Reading an antibody interface with a putative transcriptional regulator

The starting design is an antibody Fv, a pair of heavy and light variable domains, modelled against a putative transcriptional regulator from Actinomycetes. Its heavy chain sits mainly on target helices, and its light chain reaches the loop between them. All structures and binding effects described here come from computation, and none has been measured.

Target sequence: MLIGELATRTGVSARLLRYYESQGLLRVRRDINGYRVYDEDAVTRVRQIKALLGAGLSTEQIRVVLPCASGENPRLDLCPELRELLEGQLRAVDDRIEQLRRNRLALEGLAGEVRV

Starting design: VH: QVQLVQSGAEVKKPGASVKVSCKASGYTFTESSIHWVRQAPGQGLEWMGRIFLLIDKIKYAPRLQDRVTMTRDTSTSTVYMELSSLRSEDTAVYYCARSGIDDYNSKNYFDYWGQGTTVTVSS VL: DVVMTQSPLSLPVTLGQPASISCKSSQSLDSEYNPFSLNWFQQRPGQSPRRLIYKISNRDSGVPDRFSGSGSGTDFTLKISRVEAEDVGVYYCMQLRQEPWTFGQGTRLEIK

Co-folded model of the target and the binder:
């Protein structure tokens, strides 16, 4: 398939698909006319990349763990590298939640609504 | 082209420590893990732990975690394994092995091994 | 820990004859989502281990096609269709389903 069909099937823009290629995340072959050609595996791979980016992983991290991911949703009990990256992101998210909770309490205090 | 070169043989007394090096070349060092595996004379292979270099995360085998320390020097593409409080049963050949991404962008586990470092613990 | 049990531990074979090495795990290595479950290694006398088979059945580059791996669940097999003199050594299976990574005890292949 060409880049336009891949973009349609995955909901990822052609510009972002080219970015994935530039980051070494998406394999691309060229046909005899020089057009980018993708196999059916590319749909699954793009969906996996999108899911891992949504989980907060960098493209460098994704490049290392992408062969470990399965289906369209990565699983925590896959390879050790993927598990450790996802656990790290969970800790980072928890820290941000706690920071936001503290910010909320401070705003309540300034607004005259104190719950502590 | 991928190559792991280890430091030379060591003779130690019980209670001492040993530090073995593993220098990697021919690939992107930080996109890999380095594992340590040992083999006592006439015996099988025992995984000791690994370092995931991308995020500097280390996992030790539970049986050894109190005595083993792994470190790295990215500027020289070198990983170190230090084993403390040596006993005679620590006499073994110590191997480093890598897990990384090959030229086909595929994940590979234990695809390249160092030459081994003989550590002898004797009184 | 996942215990890997190899049989036989000693395998004398006549040149040109087939050889088969069994590897059993204490728990299933099946995963629809993690294909890196089991590798096979060869260690020739005086050498470092060399990976032969990865992902249960895939031969590494430079490994003769007389070597094949198979299995699922808890039962895995390495086969050599026709043993040659260069095949002498110890063969190990290793599971990658769960850390700590664990090896079988090894199978010593010898020419009788």
């Amino acid at each position: 398939m060409l880049i336009g069909e891949l973009a349609t099937r995955t909901g990822v823009s052609a510009r972002l698909l080219r970015y994935y290629e530039s980051q070494g995340l998406l394999r691309v072959r060229r046909d005899i006319n020089g057009y980018r050609v993708y196999d059916e595996d590319a749909v699954t791979r793009v969906r996996q990349i999108k899911a891992l980016l949504g989980a907060g992983l960098s493209t460098e991290q994704i490049r290392v763990v992408l062969p470990c991911a399965s289906g369209e949703n990565p699983r925590l009990d896959l390879c050790p590298e993927l598990r450790e990256l996802l656990e790290g992101q969970l800790r980072a998210v928890d820290d941000r939640i706690e920071q936001l909770r503290r910010n909320r309490l401070a705003l309540e205090g300034l607004a005259g609504e104190v719950r502590v | 082209q991928v190559q792991l070169v280890q430091s030379g043989a060591e003779v130690k007394k019980p209670g001492a420590s040993v530090k073995v090096s593993c220098k990697a070349s021919g690939y992107t060092f930080t996109e890999s893990s380095i594992h340590w595996v040992r083999q006592a004379p006439g015996q099988g292979l025992e995984w000791m732990g690994r370092i995931f270099l991308l995020i500097d995360k280390i996992k030790y085998a539970p049986r050894l975690q109190d005595r083993v320390t792994m470190t790295r020097d990215t500027s020289t593409s070198t990983v170190y394994m230090e084993l403390s409080s040596l006993r005679s049963e620590d006499t073994a050949v110590y191997y480093c092995a890598r897990s990384g991404i090959d030229d086909y962008n595929s994940k590979n586990y234990f695809d390249y091994w160092g030459q081994g470092t003989t550590v002898t613990v004797s009184s | 820990d996942v215990v890997m049990t190899q049989s036989p531990l000693s395998l004398p074979v006549t040149l040109g004859q087939p050889a088969s090495i069994s590897c059993k795990s204490s728990q299933s290595l099946d995963s629809e989502y993690n294909p890196f479950s089991l590798n096979w290694f060869q260690q020739r006398p005086g050498q470092s281990p060399r990976r032969l088979i990865y992902k249960i059945s895939n031969r590494d580059s430079g490994v003769p096609d007389r070597f094949s791996g198979s299995g699922s669940g808890t039962d895995f097999t390495l086969k050599i269709s026709r043993v040659e003199a260069e095949d002498v050594g110890v063969y190990y299976c290793m599971q990658l389903r769960q850390e700590p990574w664990t090896f079988g005890q090894g199978t010593r292949l010898e020419i009788k």

Binder residues carry H: for the heavy chain or L: for the light chain, and target residues have no prefix. Numbering runs sequentially along each chain, without an antibody numbering scheme.

In the second heavy-chain binding loop, CDR-H2, H:F52, H:L54 and H:I55 cover a helical patch that includes the nonpolar V64 and L85, while H:I101 of CDR-H3 lies against R63 and V64. Salt bridges join H:E31 to R63, H:R50 to E84 and H:K107 to E81, and E81 also accepts hydrogen bonds from H:S33 and H:Y109. On the light chain, L:Y33 and L:N34 meet the target loop around L78, L:F36 touches C68, and L:E99 and L:W101 rest on P80. Each mutant is compared with its parent, the best design up to that point.

1. H:D103S leaves predicted binding about the same. Neither aspartate nor serine at this CDR-H3 position makes a lasting contact with the target, which is probably why removing the negative charge matters little. The starting design remains the parent.

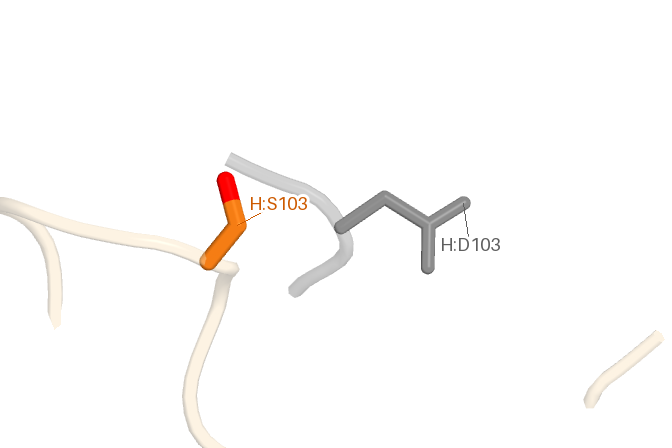
H:D103S, with the old binder laid onto the new pose, shows the old side chain in gray and the new in orange; target residues, blue in close-ups, are too distant to appear here. Only one of the repeated predictions is pictured each time, with dashes for its possible hydrogen bonds; some don't hold up in repeat predictions, and the text doesn't count them.

2. H:Y104N with L:P35N is predicted to bind better. In CDR-H3, the tyrosine only grazes R27, whereas the asparagine residue makes a backbone hydrogen bond with it. In CDR-L1, neither L:P35 nor L:N35 holds a steady contact, although replacing proline frees the backbone. Either loop may settle more comfortably, and the pair does not reveal which mutation matters. Both are carried forward.

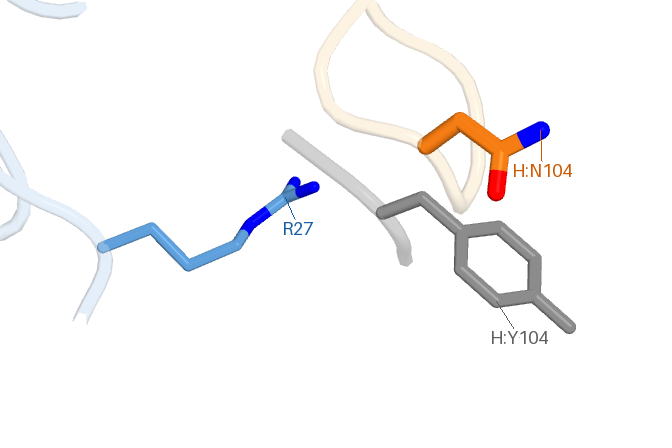
H:Y104N beside target residue R27.

3. H:S99G with L:S31R is expected to hurt. Serine and glycine alike only brush E81 from CDR-H3. In CDR-L1, arginine replaces a serine that has no stable partner and donates hydrogen bonds to the backbone of D77 and L78. Elsewhere, H:R50 is no longer close to the like-charged R83, but H:K107 loses its packing against E81 and L:F36 leaves C68. The lost packing may outweigh the new bonds, and the parent is kept.

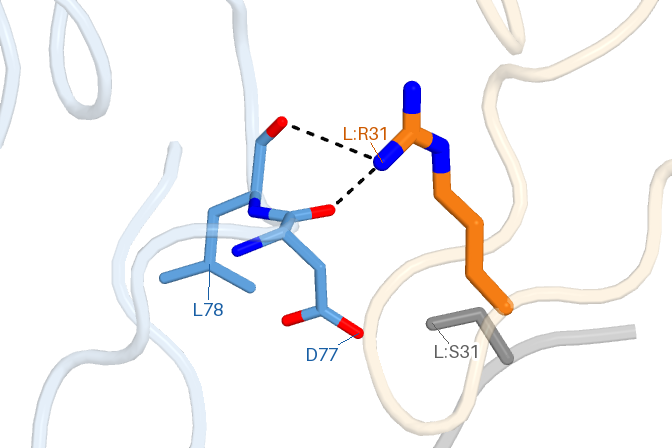
L:S31R with target residues D77 and L78.

4. H:K57Y with L:F36M gives a much lower predicted affinity. In the parent, H:K57 of CDR-H2 lies against E84, though close to the positive R91, and L:F36 of CDR-L1 contacts C68. The mutant cannot be placed reliably on the target, so its contacts are unknown. Losing a positive charge beside E84 or trading a rigid ring for a flexible chain could each contribute. Neither mutation is retained.

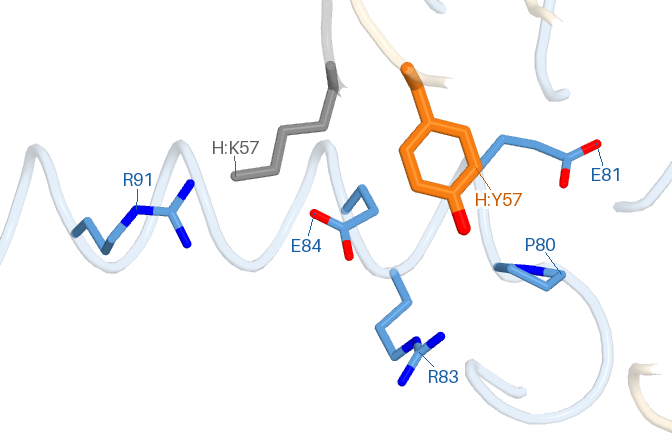
H:K57Y among target residues P80, E81, R83, E84 and R91.

5. H:K107N is predicted to weaken binding. The CDR-H3 lysine stretches along P67, C68 and E81 and ends in a salt bridge with E81. Asparagine is shorter and neutral, so it plausibly supplies neither the same packing nor the same reach. The mutant's pose is too uncertain to confirm this, and the parent stands.

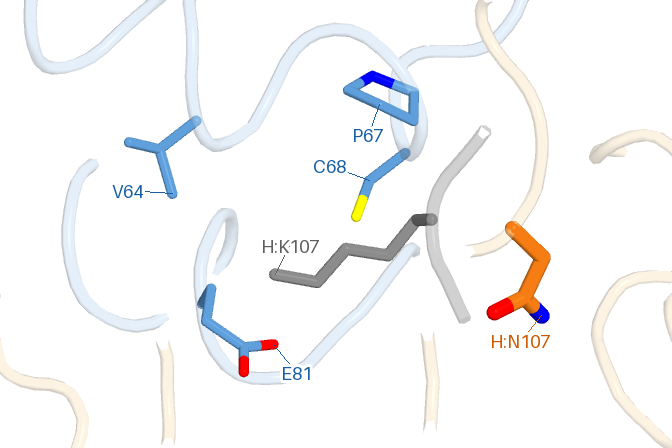
H:K107N with target residues V64, P67, C68 and E81.

6. L:E99L is predicted to bind far worse. In the current parent, this CDR-L3 glutamate forms a salt bridge with R83. Leucine cannot pair with that charge, which suggests a need for a polar or acidic side chain here, although no dependable pose emerges for the mutant. Glutamate stays.

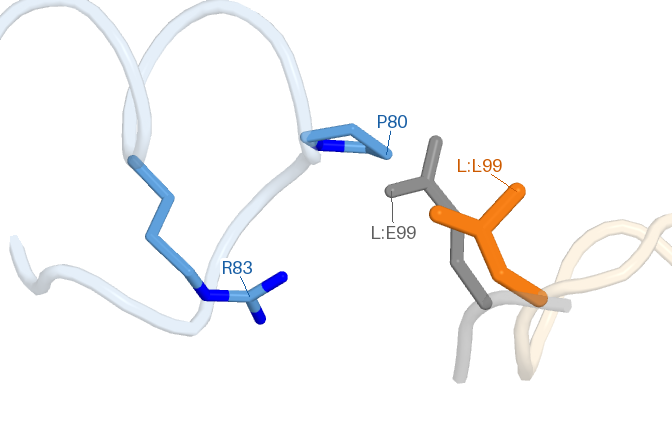
L:E99L near target residues P80 and R83.

7. H:N105D with L:E32K is expected to hurt severely. H:N105 of CDR-H3 makes only glancing contact with R27 and P67, and L:E32 of CDR-L1 has no consistent target partner. One mutation adds a negative charge and the other reverses one, but these sparse contacts do not explain so large an effect, and the mutant's placement is unresolved. Both are set aside.

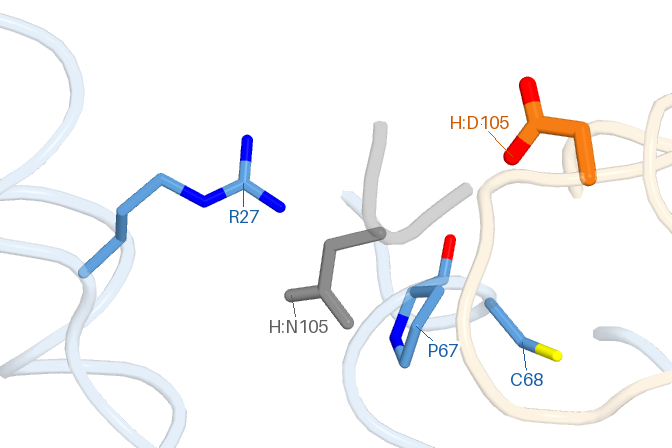
H:N105D, with the mutant laid onto the parent's pose, near target residues R27, P67 and C68.

8. With H:K107Y, predicted affinity is higher. Tyrosine keeps the lysine's packing against P67, C68 and E81 and replaces the salt bridge to E81 with a hydrogen bond. Nearby, H:K59 gains a salt bridge with E84, while H:S33 loses its bond to E81 and H:F52 its contact with V64. Set beside asparagine, this suggests that the site favors a large side chain with a hydrogen-bond donor at its tip, and that a positive charge is optional. This mutant becomes the parent.

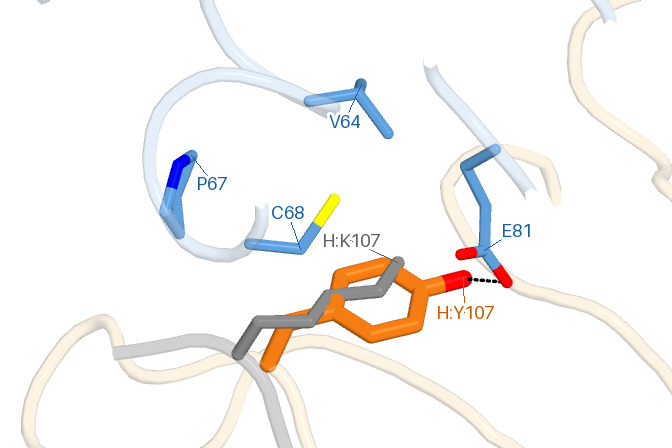
H:K107Y with target residues V64, P67, C68 and E81.

9. H:N105E with H:Y107E is predicted to weaken binding greatly. The parent's H:N105 skims R27 and P67, while H:Y107 covers P67 and C68 and bonds to E81. The mutant has no trustworthy pose. Removing the ring and adding two acids to a loop that faces E81 could cost packing and introduce repulsion, though the share of each mutation is unknown. The parent is unchanged.

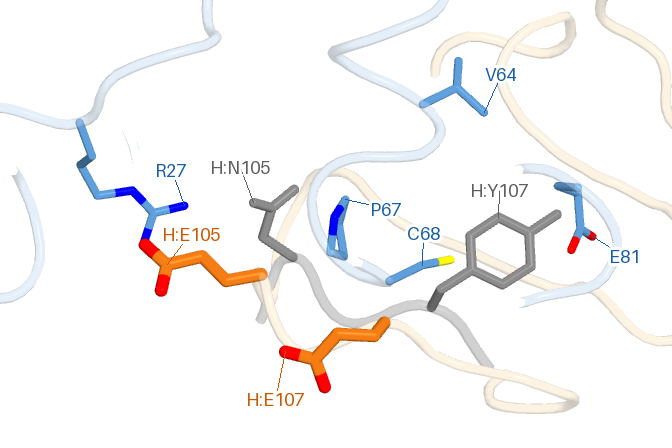
H:Y107E and H:N105E with target residues R27, V64, P67, C68 and E81.

10. H:I101Y lowers predicted affinity sharply. This CDR-H3 isoleucine fits against V64 and P67, both nonpolar. Tyrosine is longer and carries a hydroxyl, so it may crowd the patch or bury a polar group without a partner; the model finds no convincing arrangement in which to check. Isoleucine is kept.

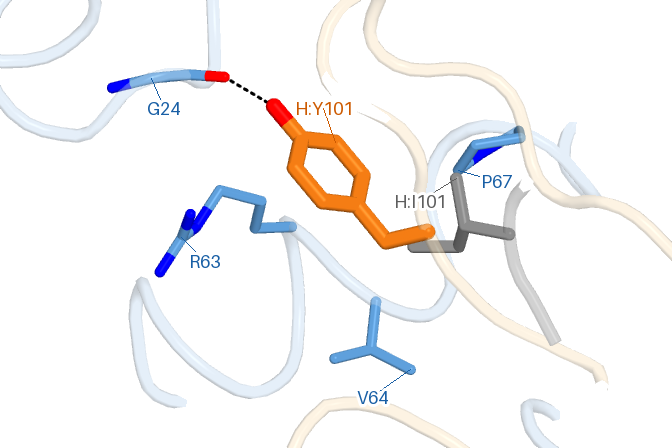
H:I101Y with target residues G24, R63, V64 and P67.

11. L:Y33T with L:E99A is predicted to bind much worse. L:Y33 of CDR-L1 leans on R75 and shares a backbone-to-backbone hydrogen bond with L78. Threonine could in principle keep that bond but offers far less surface. L:E99 sits near the like-charged E84 in this parent, so its contacts give no clear reason for alanine to hurt. With the mutant's position uncertain, the cause stays open, and neither mutation is adopted.

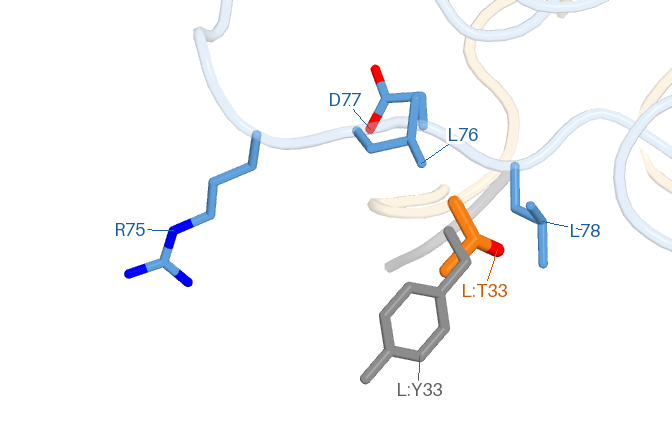
L:Y33T beside target residues R75, L76, D77 and L78.

12. L:F36E makes little difference to predicted affinity. The phenylalanine lies against C68 and C79, whereas glutamate finds no steady partner, and neighboring L:N35 comes to rest on D77. Either the ring contributes little or the neighbor's contact makes up for it. The parent keeps phenylalanine.

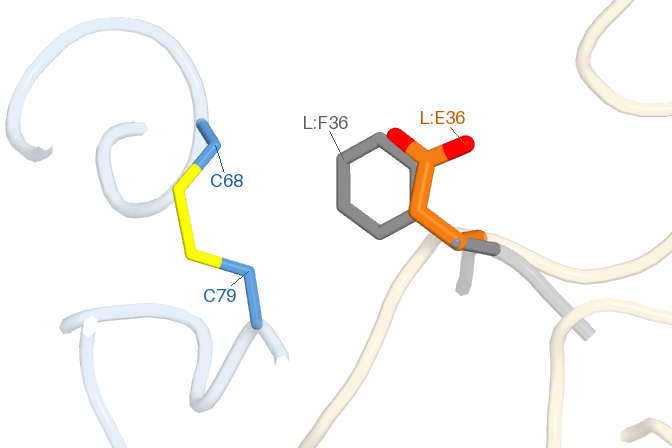
L:F36E with target residues C68 and C79.

13. L:F36R is expected to help. Arginine gives up the ring's contact with C68, lies along C79 and P80, and forms a salt bridge with D77. L:Y33 also gains packing against N73 and D77, and L:E99 against P80, while the bridge from H:K59 to E84 is lost. Since phenylalanine and glutamate fare alike, the advantage probably comes from a long, positive side chain that reaches the loop's aspartate. The mutation is carried forward.

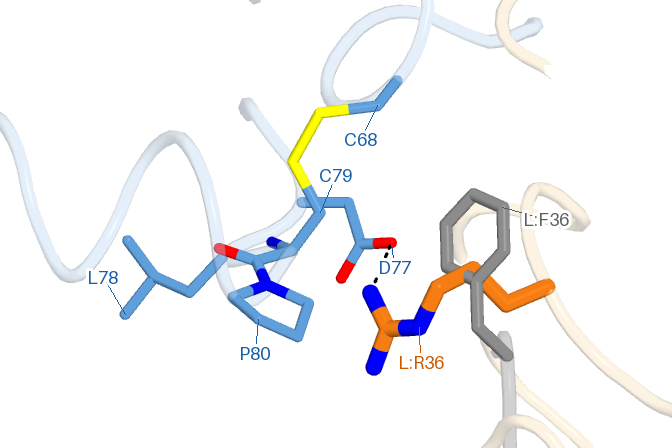
L:F36R with target residues C68, D77, L78, C79 and P80.

14. H:S33T with H:I58T is predicted to strengthen binding. In CDR-H1, the serine has only slight contact with E81, whereas threonine makes a hydrogen bond to it, perhaps because branching restrains the hydroxyl. In CDR-H2, H:I58 has no lasting contact and H:T58 just reaches E84. H:F52 regains V64 and H:N104 recovers its backbone bond to R27, while E81 loses packing from H:Y107 and a hydrogen bond from H:Y109. The gain belongs to the pair, and both mutations are kept.

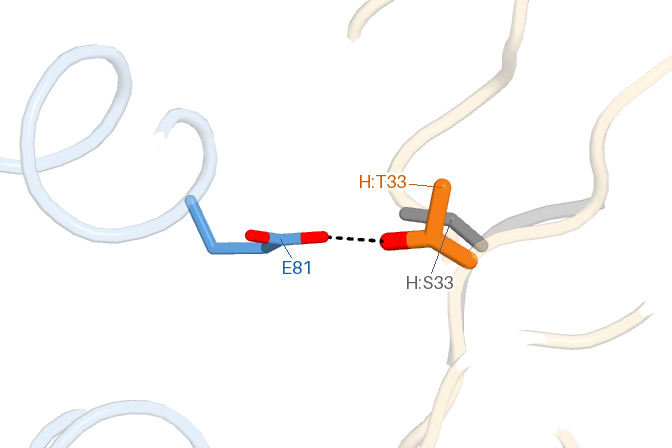
H:S33T beside target residue E81.

15. H:F52L with L:E99G leaves predicted affinity far lower. The CDR-H2 phenylalanine spans V64, E81, E84 and L85, and L:E99 rests on P80. Leucine probably covers less of the helical surface, while glycine removes a side chain and may loosen CDR-L3. No reliable pose is available and the two effects cannot be separated. The parent is retained.

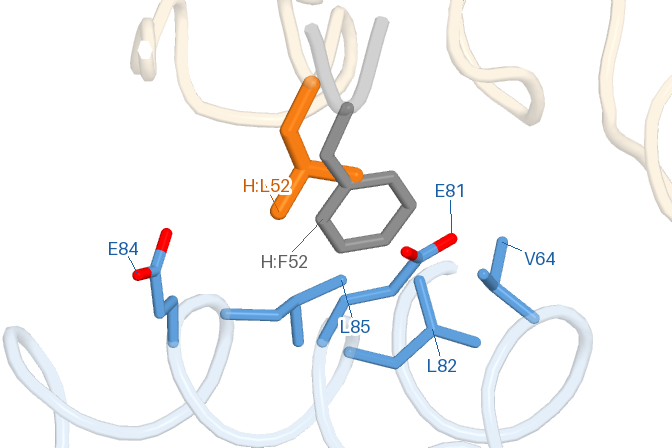
H:F52L with target residues V64, E81, L82, E84 and L85.

The best design in the series is mutant 14, which is predicted to bind far better than the start and has a confidently modelled interface. It carries H:S33T, H:I58T, H:Y104N, H:K107Y, L:P35N and L:F36R.

Final design: VH: QVQLVQSGAEVKKPGASVKVSCKASGYTFTESTIHWVRQAPGQGLEWMGRIFLLIDKTKYAPRLQDRVTMTRDTSTSTVYMELSSLRSEDTAVYYCARSGIDDNNSYNYFDYWGQGTTVTVSS VL: DVVMTQSPLSLPVTLGQPASISCKSSQSLDSEYNNRSLNWFQQRPGQSPRRLIYKISNRDSGVPDRFSGSGSGTDFTLKISRVEAEDVGVYYCMQLRQEPWTFGQGTRLEIK

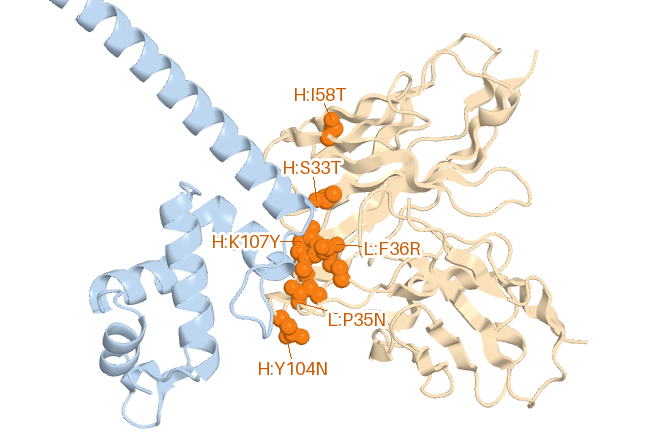
The whole final complex, with the target in pale blue, the binder in pale orange and the side chains that differ from the start as orange spheres.

Against this target, the predictions favor a nonpolar center bordered by partners for its charged residues. H:F52, H:L54, H:I55 and a compact H:I101 cover the surface around V64, P67 and L85. E81 takes hydrogen bonds from H:T33 and H:Y107, the latter large enough to cover P67 and C68 as well. Positive side chains meet the other acids, with H:R50 at E84 and both L:R36 and L:R97 at D77, while H:E31 pairs with R63. L:Y33 and L:N35 line the target loop, L:E99 and L:W101 meet P80, and H:N104 makes a backbone bond with R27. Of the favored substitutions, H:Y107 and L:R36 have the clearest support, because each is predicted to help on its own.

The predictions argue against a short asparagine in place of H:Y107, a bulky tyrosine in place of H:I101 and leucine in place of L:E99. Every mutant that replaces L:E99 fares far worse, even though its contacts vary between parents. Shrinking H:F52 or L:Y33, replacing H:K57 with tyrosine, or introducing acids at H:N105 and H:Y107 also looks unfavorable, though that evidence comes only from paired mutations.